The target was a putative gamma-glutamylcyclotransferase from Euphyllophyta.

Target sequence: MSLKVNCGDTHNVFVYGSLLADEVVHVLLKRVPSTAPATLQHYHRFKIKDRVYPTILPVQNKKVTGRVLLDISGVELDILDEFEDVEYTRRDVEVSLMQNSEKLRVHAYVWSNPNDPNLYGEWDFEFTRMISSR

Starting nanobody (VHH), numbered sequentially along the chain: QVQLVESGGGMVQPGGSLRLSCAASGFTVSDYWMSWVRRAPGKGPEWVSDILKSGSIIYYADSVKGRFTISRDNAKNTLYLQMNSLKPEDTALYYCVKISGNQHFFQLSWGQGTQVTVSS

The predicted pose of the binder on its target:
Amino acid sequence: MSLKVNCGDTHNVFVYGSLLADEVVHVLLKRVPSTAPATLQHYHRFKIKDRVYPTILPVQNKKVTGRVLLDISGVELDILDEFEDVEYTRRDVEVSLMQNSEKLRVHAYVWSNPNDPNLYGEWDFEFTRMISSR
Amino acid sequence: QVQLVESGGGMVQPGGSLRLSCAASGFTVSDYWMSWVRRAPGKGPEWVSDILKSGSIIYYADSVKGRFTISRDNAKNTLYLQMNSLKPEDTALYYCVKISGNQHFFQLSWGQGTQVTVSS
């Protein structure tokens, strides 16, 4: 087994929206990193009033399905931070990998206002709504 | 209403220079991730250069590093691409692109493009 010299310099990021599309990731990072399907427990994916996109916040006994972008560099993490608006905050979370149930500590972008009255329901994921040109 | 209008393309000999401009309206250029994308005949899009919101993160494709410089002028709300030492392989339709979105939403807004032709 080979270990990277800069293991502390690499990051893993759980994504659950537009970054599920490899084309979007390529536009942002100029590459497509390795990925792994994963589930984030005790979070819920909400609709946002007057928005076409969802967000997540901690909710007991709920889950969010997505994927982990693996081996993200510090520079790439800065890029993702700039891509996300101030409406989201980067948090450390634990996900379960779908392939083997392994637990992994990762970054996720969660809603910045945990008491936002505009959050409701459950958002149904649609790739075409999350990828738009024009 | 978002609009992106490119200009400054034209014909130039190898080794020449051009400066492309992208006049933006309906939004503030410095609030967004902006990009120059080119499409050469028979090829897919190539991401040439990006400037992120902060202005401190700038990307150049390997094929243009050292020859092209992306910049913006906030007072004129305009994005630029300075192209020096032009080569025939730089011939393409060049687009100004506004990248917006977040984890859940991703949107590209494209200009109509400006043609750059480099030939002897």

Every structure and every judgement of binding below came from prediction, and none from measurement.

## Design 1: G101E and Q103R

The CDR3 substitutions G101E and Q103R gave a large regression in predicted binding from the starting nanobody, which served as the first reference (the best design so far). Binder Gly101 had only grazed target Phe83. Gln103 had been closely engaged, lying against target Val15, Tyr16 and Glu84 and hydrogen bonding to the backbone of Phe14 and Ser18.

The variant could not be placed reliably on the target, so there were no new contacts to interpret. Two larger, charged side chains may have been more than this part of the site could accommodate, but their effects could not be separated. Neither was kept.

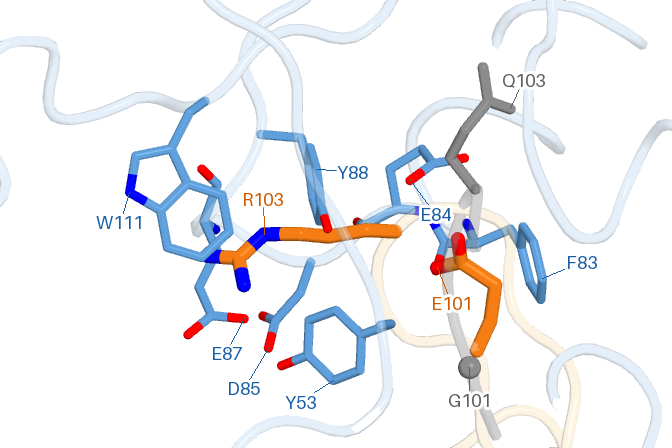
G101E and Q103R laid onto the earlier design's pose, with old side chains in gray, new ones in orange and target residues, including Phe83, Glu84 and Tyr88, in blue. The close-ups each come from a single predicted structure, whose polar contacts are dashed; some don't hold up in repeat predictions, and the text doesn't count them.

## Design 2: H104S

H104S, in CDR3, was predicted to make the nanobody a much tighter binder than the reference. Binder His104 had rested against target Tyr16, Tyr53, Pro54 and Tyr88, with hydrogen bonds to Tyr16, Tyr88 and the Pro54 backbone. The serine instead hydrogen bonded to target Arg51, and its main chain bonded to Tyr88 and the backbone of Tyr53.

Its neighbours adjusted as well. Binder Asn102 gained a hydrogen bond to target Glu87, binder Gln103 reached target Gly17, and binder Phe105 moved from target Tyr53 to Arg51. A small polar residue probably let the whole loop settle more favourably than the histidine ring had allowed, despite the ring's extensive contacts. H104S was carried forward in the new reference.

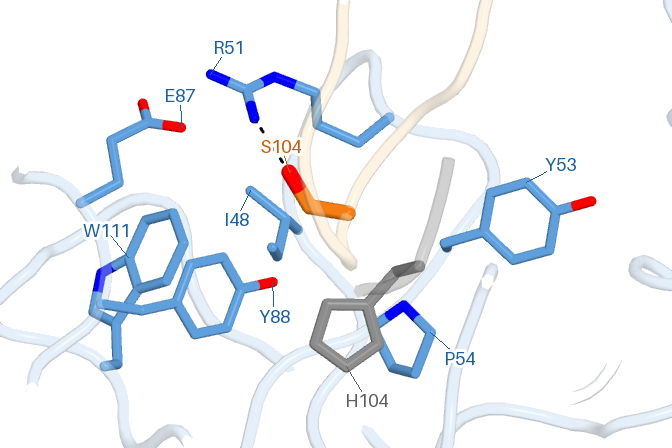
H104S, with target residues including Arg51, Tyr53, Pro54, Glu87 and Tyr88.

## Design 3: K53L and S104K

The variant carrying K53L in CDR2 and S104K in CDR3 was compared with the reference, and its predicted binding was judged far worse. Binder Lys53 had formed a salt bridge with target Asp85, which leucine cannot make. Binder Ser104 had hydrogen bonded to target Arg51, where a long, positive lysine could bring both crowding and repulsion. Either change might have been responsible, and no dependable model of the complex emerged to distinguish them. Both were discarded.

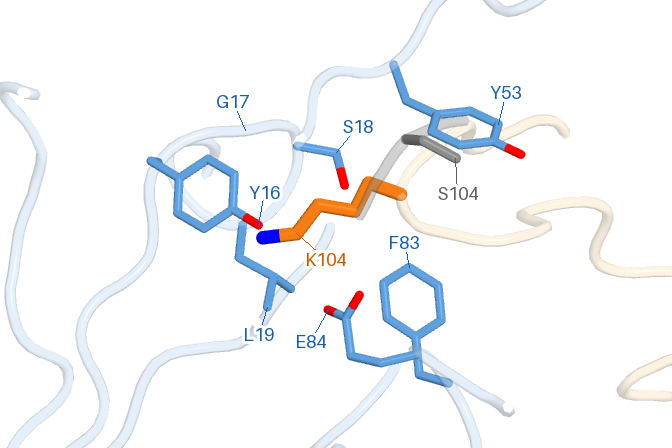
S104K, with target residues including Tyr16, Ser18, Tyr53 and Glu84.

## Design 4: F105Y

In silico, F105Y left affinity for the target about where it had been. Binder Phe105, in CDR3, had lain against target Arg51, and tyrosine did the same. Both offer a flat aromatic face, a good partner for the guanidinium group of arginine, and the added hydroxyl appeared to contribute little. The reference kept its phenylalanine.

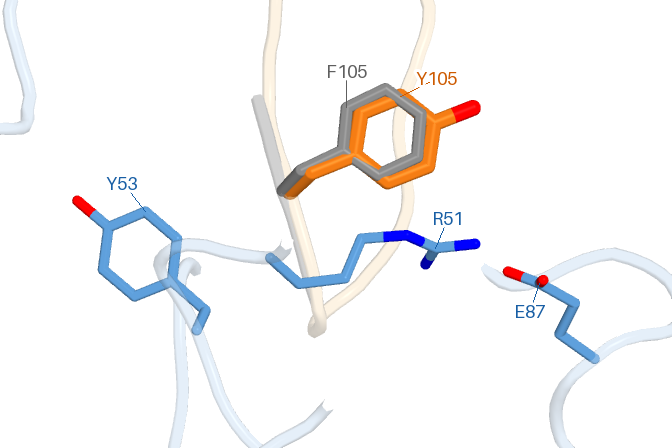
F105Y, with target Arg51, Tyr53 and Glu87.

## Design 5: F105L

F105L marked a large step down from the reference in computed binding. The leucine left target Arg51 for Val52 and Tyr53. Binder Asn102 and Ser104 also came to lie against target Tyr53, while binder Gln103 lost its packing with target Val15, Gly17 and Leu19. Hydrophobicity alone therefore seemed insufficient at position 105, where an aromatic ring against the arginine may have helped to position the rest of the loop. The substitution was dropped.

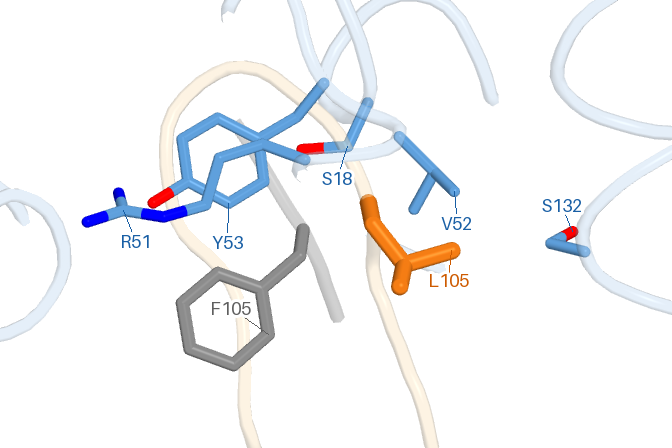
F105L, with target residues including Arg51, Val52 and Tyr53.

## Design 6: Y59W and S104W

Together, Y59W in CDR2 and S104W in CDR3 were expected to make a looser binder than the reference. Binder Trp59 met target Lys30 just as the tyrosine had. Binder Trp104 spread across target Tyr16, Gly17, Tyr53, Pro54 and Tyr88, much like the original histidine, and lacked the serine's hydrogen bonds to Arg51 and the Tyr53 backbone. The bond from binder Asn102 to target Glu87 also disappeared.

This suggested again that bulk at position 104 cost the loop a better polar arrangement, although a contribution from Y59W could not be excluded. Neither substitution was retained.

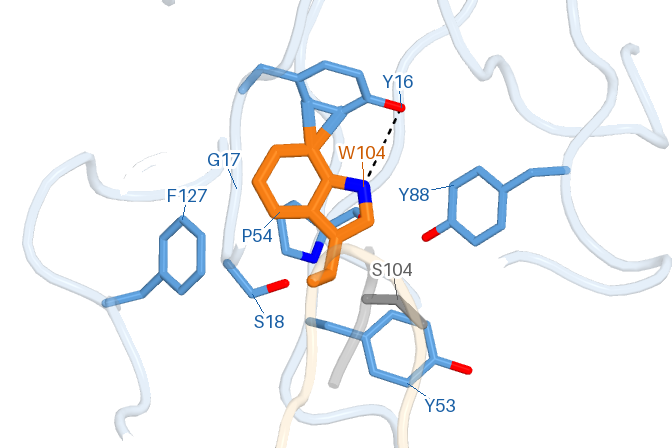
S104W, with target residues including Tyr16, Gly17, Tyr53, Pro54 and Tyr88.

## Design 7: Q107T and L108Y

When the CDR3 variant with Q107T and L108Y was assessed against the reference, its modelled binding was far worse. Binder Gln107 had held no stable contact in the reference, and Leu108 had only brushed target Val27, Ser133 and Arg134. The variant yielded no trustworthy bound arrangement, and such sparse contacts did not explain the loss. An effect on the shape of the loop was possible. The reference was unchanged.

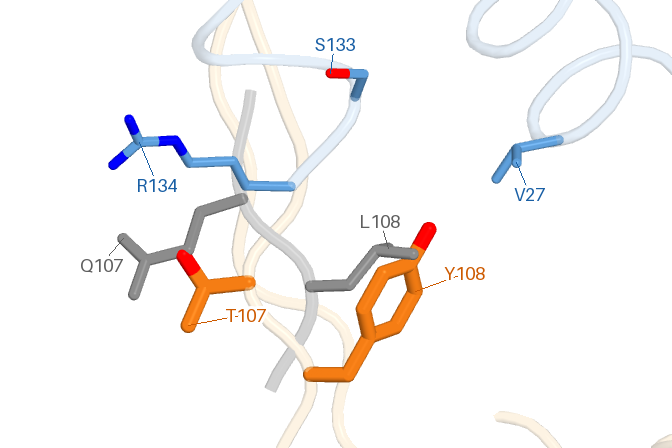
Q107T and L108Y, with target Val27, Ser133 and Arg134.

## Design 8: S56R and Q103E

In silico, S56R in CDR2 and Q103E in CDR3 raised affinity for the target. Binder residue 56 made only glancing contact with target Glu82, whether serine or arginine. Binder Glu103 kept the glutamine's side-chain hydrogen bonds to the backbone of target Tyr16 and Gly17 and extended them to Ser18 and Leu19.

A run of backbone NH groups is a classic site for an anion, which may explain why a carboxylate was accepted close to the like charge of target Glu84. The gain also came despite a loss of packing between binder Ser104 and target Tyr88. Neither substitution was tested alone, however, and binder Arg56 may have added longer-range attraction to the acidic target helix bearing Glu82. Both joined H104S in the new reference.

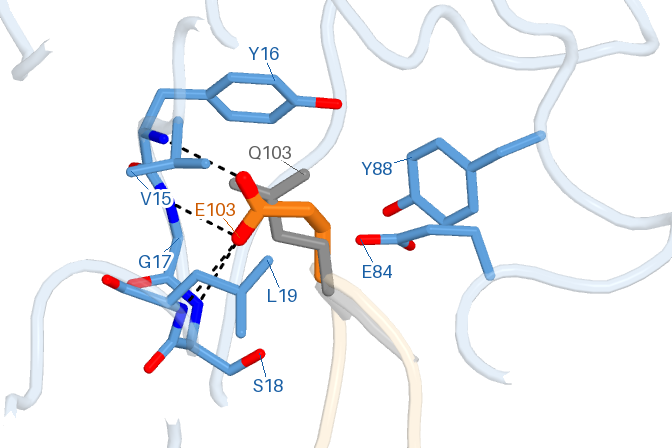
Q103E, with target Val15, Tyr16, Gly17, Ser18, Leu19, Glu84 and Tyr88.

## Design 9: F105Q

F105Q was a regression from the reference in predicted binding. The glutamine still lay against target Arg51, and binder Ser104 regained its packing with target Tyr88. Binder Glu103, however, lost contact with target Val15 and its hydrogen bond to the Leu19 backbone. Simply touching the arginine was apparently not enough: as with leucine, removal of the ring was accompanied by a less complete fit at position 103. Phe105 was retained.

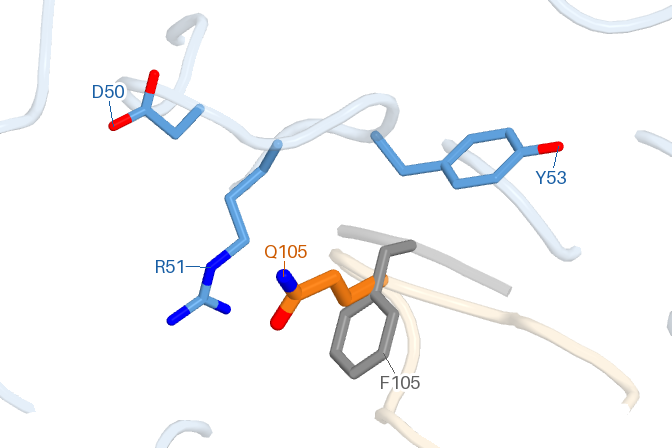
F105Q, with target Asp50, Arg51 and Tyr53.

## Design 10: E103M

E103M was predicted to make the nanobody a much looser binder. Methionine occupied a similar place, against target Val15, Tyr16, Glu84, Tyr88 and Tyr109, and its main chain still bonded to Ser18 and Glu84. Its side chain made none of the glutamate's hydrogen bonds to the target backbone from Tyr16 to Leu19. Binder Ser104 also lost its bonds to target Arg51 and Tyr53. The pocket thus seemed to need a good hydrogen bond acceptor as well as a side chain of the right length, and the substitution was rejected.

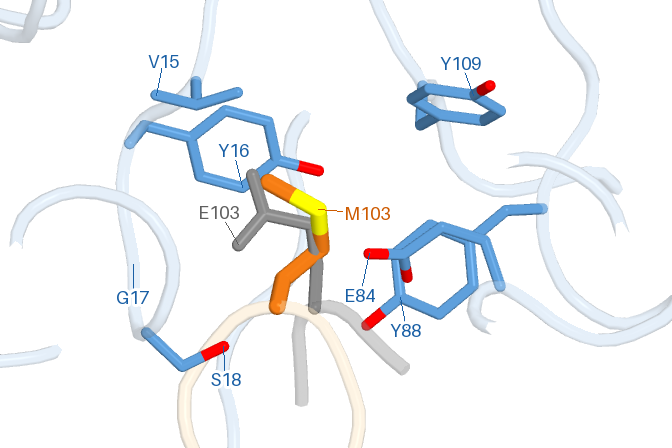
E103M, with target residues including Val15, Tyr16, Ser18, Glu84 and Tyr109.

## Design 11: F106L

Set against the reference, the CDR3 variant F106L was judged far worse in computed binding. Leucine touched the same hydrophobic residues on the target's helices as phenylalanine had: Val24, Val27 and Phe83. The differences lay further along the loop, where binder Glu103 lost its side-chain bonds to the backbone of target Ser18 and Leu19, and binder Asn102 and Ser104 leaned onto target Tyr53. The smaller side chain may have filled the patch less well and allowed the loop to shift. Phe106 stayed in the reference.

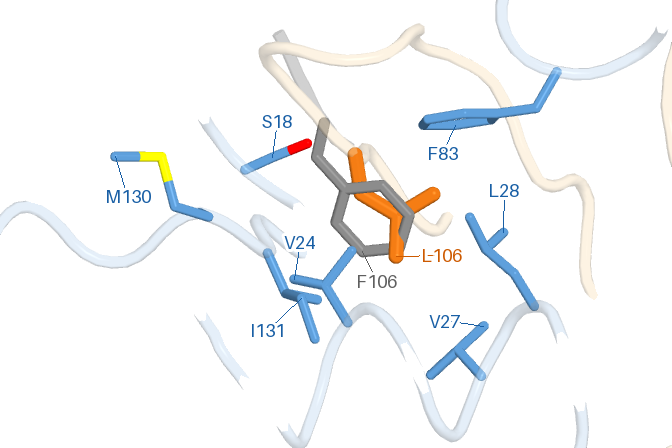
F106L, with target residues including Val24, Val27, Leu28 and Phe83.

## Design 12: W33Q and F105Y

In silico, W33Q in CDR1 combined with F105Y in CDR3 did not appreciably alter affinity. Binder Tyr105 again lay against target Arg51. Binder Trp33 had covered target Leu28, Ile79 and Phe83, whereas glutamine only skimmed Val27, Leu28 and Lys30. Because F105Y alone had been neutral in an earlier reference, the tryptophan appeared to matter less than its contacts implied, for reasons they did not reveal. Neither substitution was adopted.

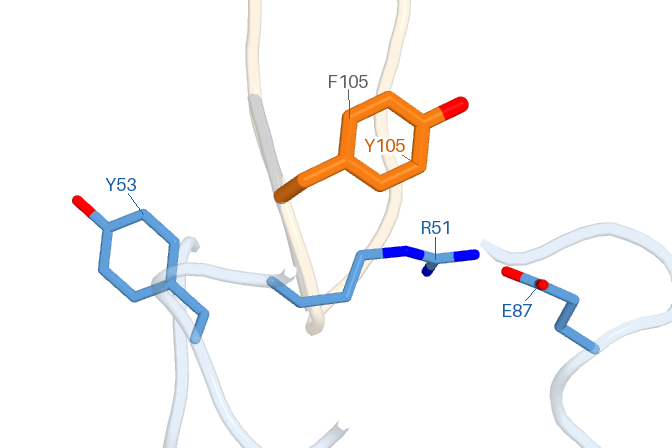
F105Y, shown with target Arg51, Tyr53 and Glu87.

## Design 13: K53N and S54R

The CDR2 pair K53N and S54R fell short of the reference in predicted binding. Binder Asn53 kept the main-chain hydrogen bond to target Glu82 but lost the lysine's salt bridge to Asp85. Binder Ser54 had bonded to target Glu82 through both its backbone and its hydroxyl, whereas arginine found no lasting partner. Binder Ile57 also lost contact with that glutamate.

A short hydroxyl side chain may have suited this carboxylate better than a long, flexible cation, though the missing salt bridge could equally have accounted for the decline. The pair was not carried forward.

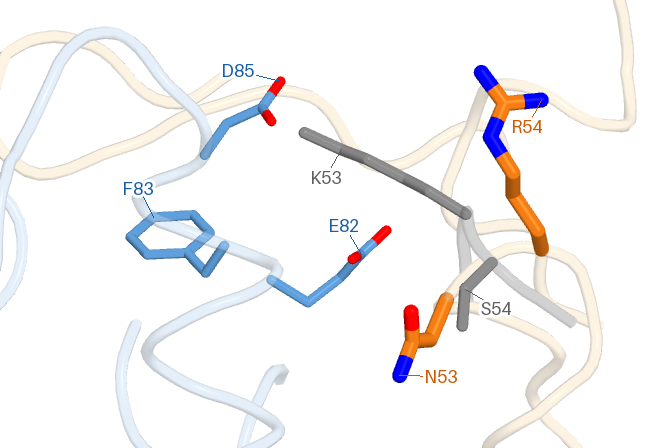
K53N and S54R, with target Glu82, Phe83 and Asp85.

## Design 14: G101L

G101L was expected to make a far looser binder than the reference. Binder Gly101 had made only marginal contact with target Phe83, yet with leucine there the complex could no longer be modelled with confidence. Unlike the first design, this one isolated the position. Glycine probably either fitted where there was no room for a large side chain or permitted a backbone conformation that CDR3 needed. It was retained.

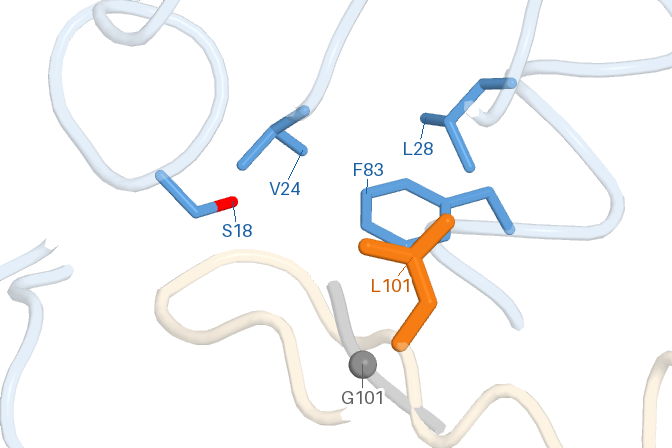
G101L laid onto the earlier design's pose, with target Ser18, Val24, Leu28 and Phe83.

## Design 15: N102L

The CDR3 variant N102L was weighed against the reference, and its predicted binding was far poorer. Binder Asn102 had sat against target Glu84 and Tyr88, bonding to Glu87 through its side chain and to Ser18 through its backbone. Leucine, similar in size but nonpolar, touched only target Tyr53. Binder Glu103 lost its hold on target Leu19, and binder Ser104 its bond to target Arg51. The amide therefore seemed to help anchor its neighbours, and the reference kept it.

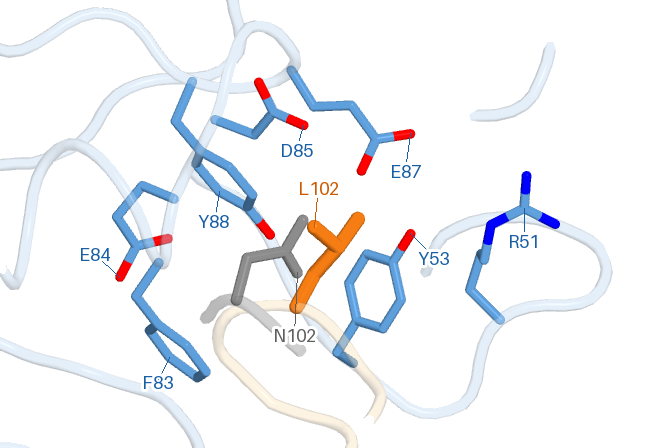
N102L, with target residues including Tyr53, Glu84, Glu87 and Tyr88.

## Design 16: G101P and N102G

G101P with N102G produced a large regression in computed binding, and no reliable placement on the target was found. Proline would restrict the backbone where binder Gly101 had left it free, while glycine at position 102 removed the side chain that had bonded to target Glu87. Both positions had been sensitive to single substitutions, so either change might have sufficed. Neither was kept.

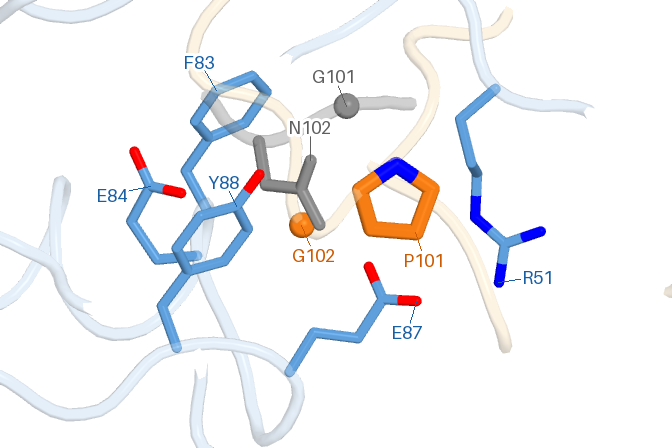
G101P and N102G, with target Arg51, Phe83, Glu84, Glu87 and Tyr88.

## The final design and the target's preferences

The best design overall was Design 8, which carried S56R, Q103E and H104S. Its interface was modelled with confidence, and its predicted binding was far better than that of the starting nanobody.

Final sequence: QVQLVESGGGMVQPGGSLRLSCAASGFTVSDYWMSWVRRAPGKGPEWVSDILKSGRIIYYADSVKGRFTISRDNAKNTLYLQMNSLKPEDTALYYCVKISGNESFFQLSWGQGTQVTVSS

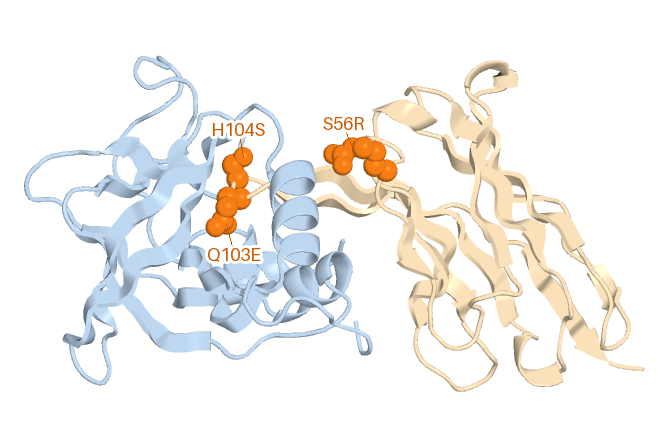
The whole final complex, with the target in pale blue, the binder in pale orange and the side chains changed by S56R, Q103E and H104S as orange spheres.

The predictions favoured an interface carried by binder residues 101 to 106 of CDR3. They preferred glycine at 101 and asparagine at 102, the latter bonded to target Glu87. Position 103 was best served by a hydrogen bond acceptor facing the target backbone from Tyr16 to Leu19, with glutamate, introduced alongside binder Arg56, giving the best result. Position 104 suited a small polar serine, position 105 an aromatic ring against target Arg51, and position 106 phenylalanine on target Val24, Val27 and Phe83.

Outside this loop, the predictions favoured keeping binder Lys53 and Ser54 as a pair opposite target Asp85 and Glu82, whereas binder Trp33 appeared replaceable. The salt bridge from binder Asp50 to target Lys30 was present at both start and finish but was never tested.

The changes to avoid, by these predictions, were bulk at 101 or 104, nonpolar side chains at 102 or 103, loss of the ring at 105 or 106, and the combination of Q107T with L108Y. Several poorer designs gained packing around target Tyr53 while loosening the fit of binder residue 103, so added contact was a less useful guide than an intact polar network along CDR3.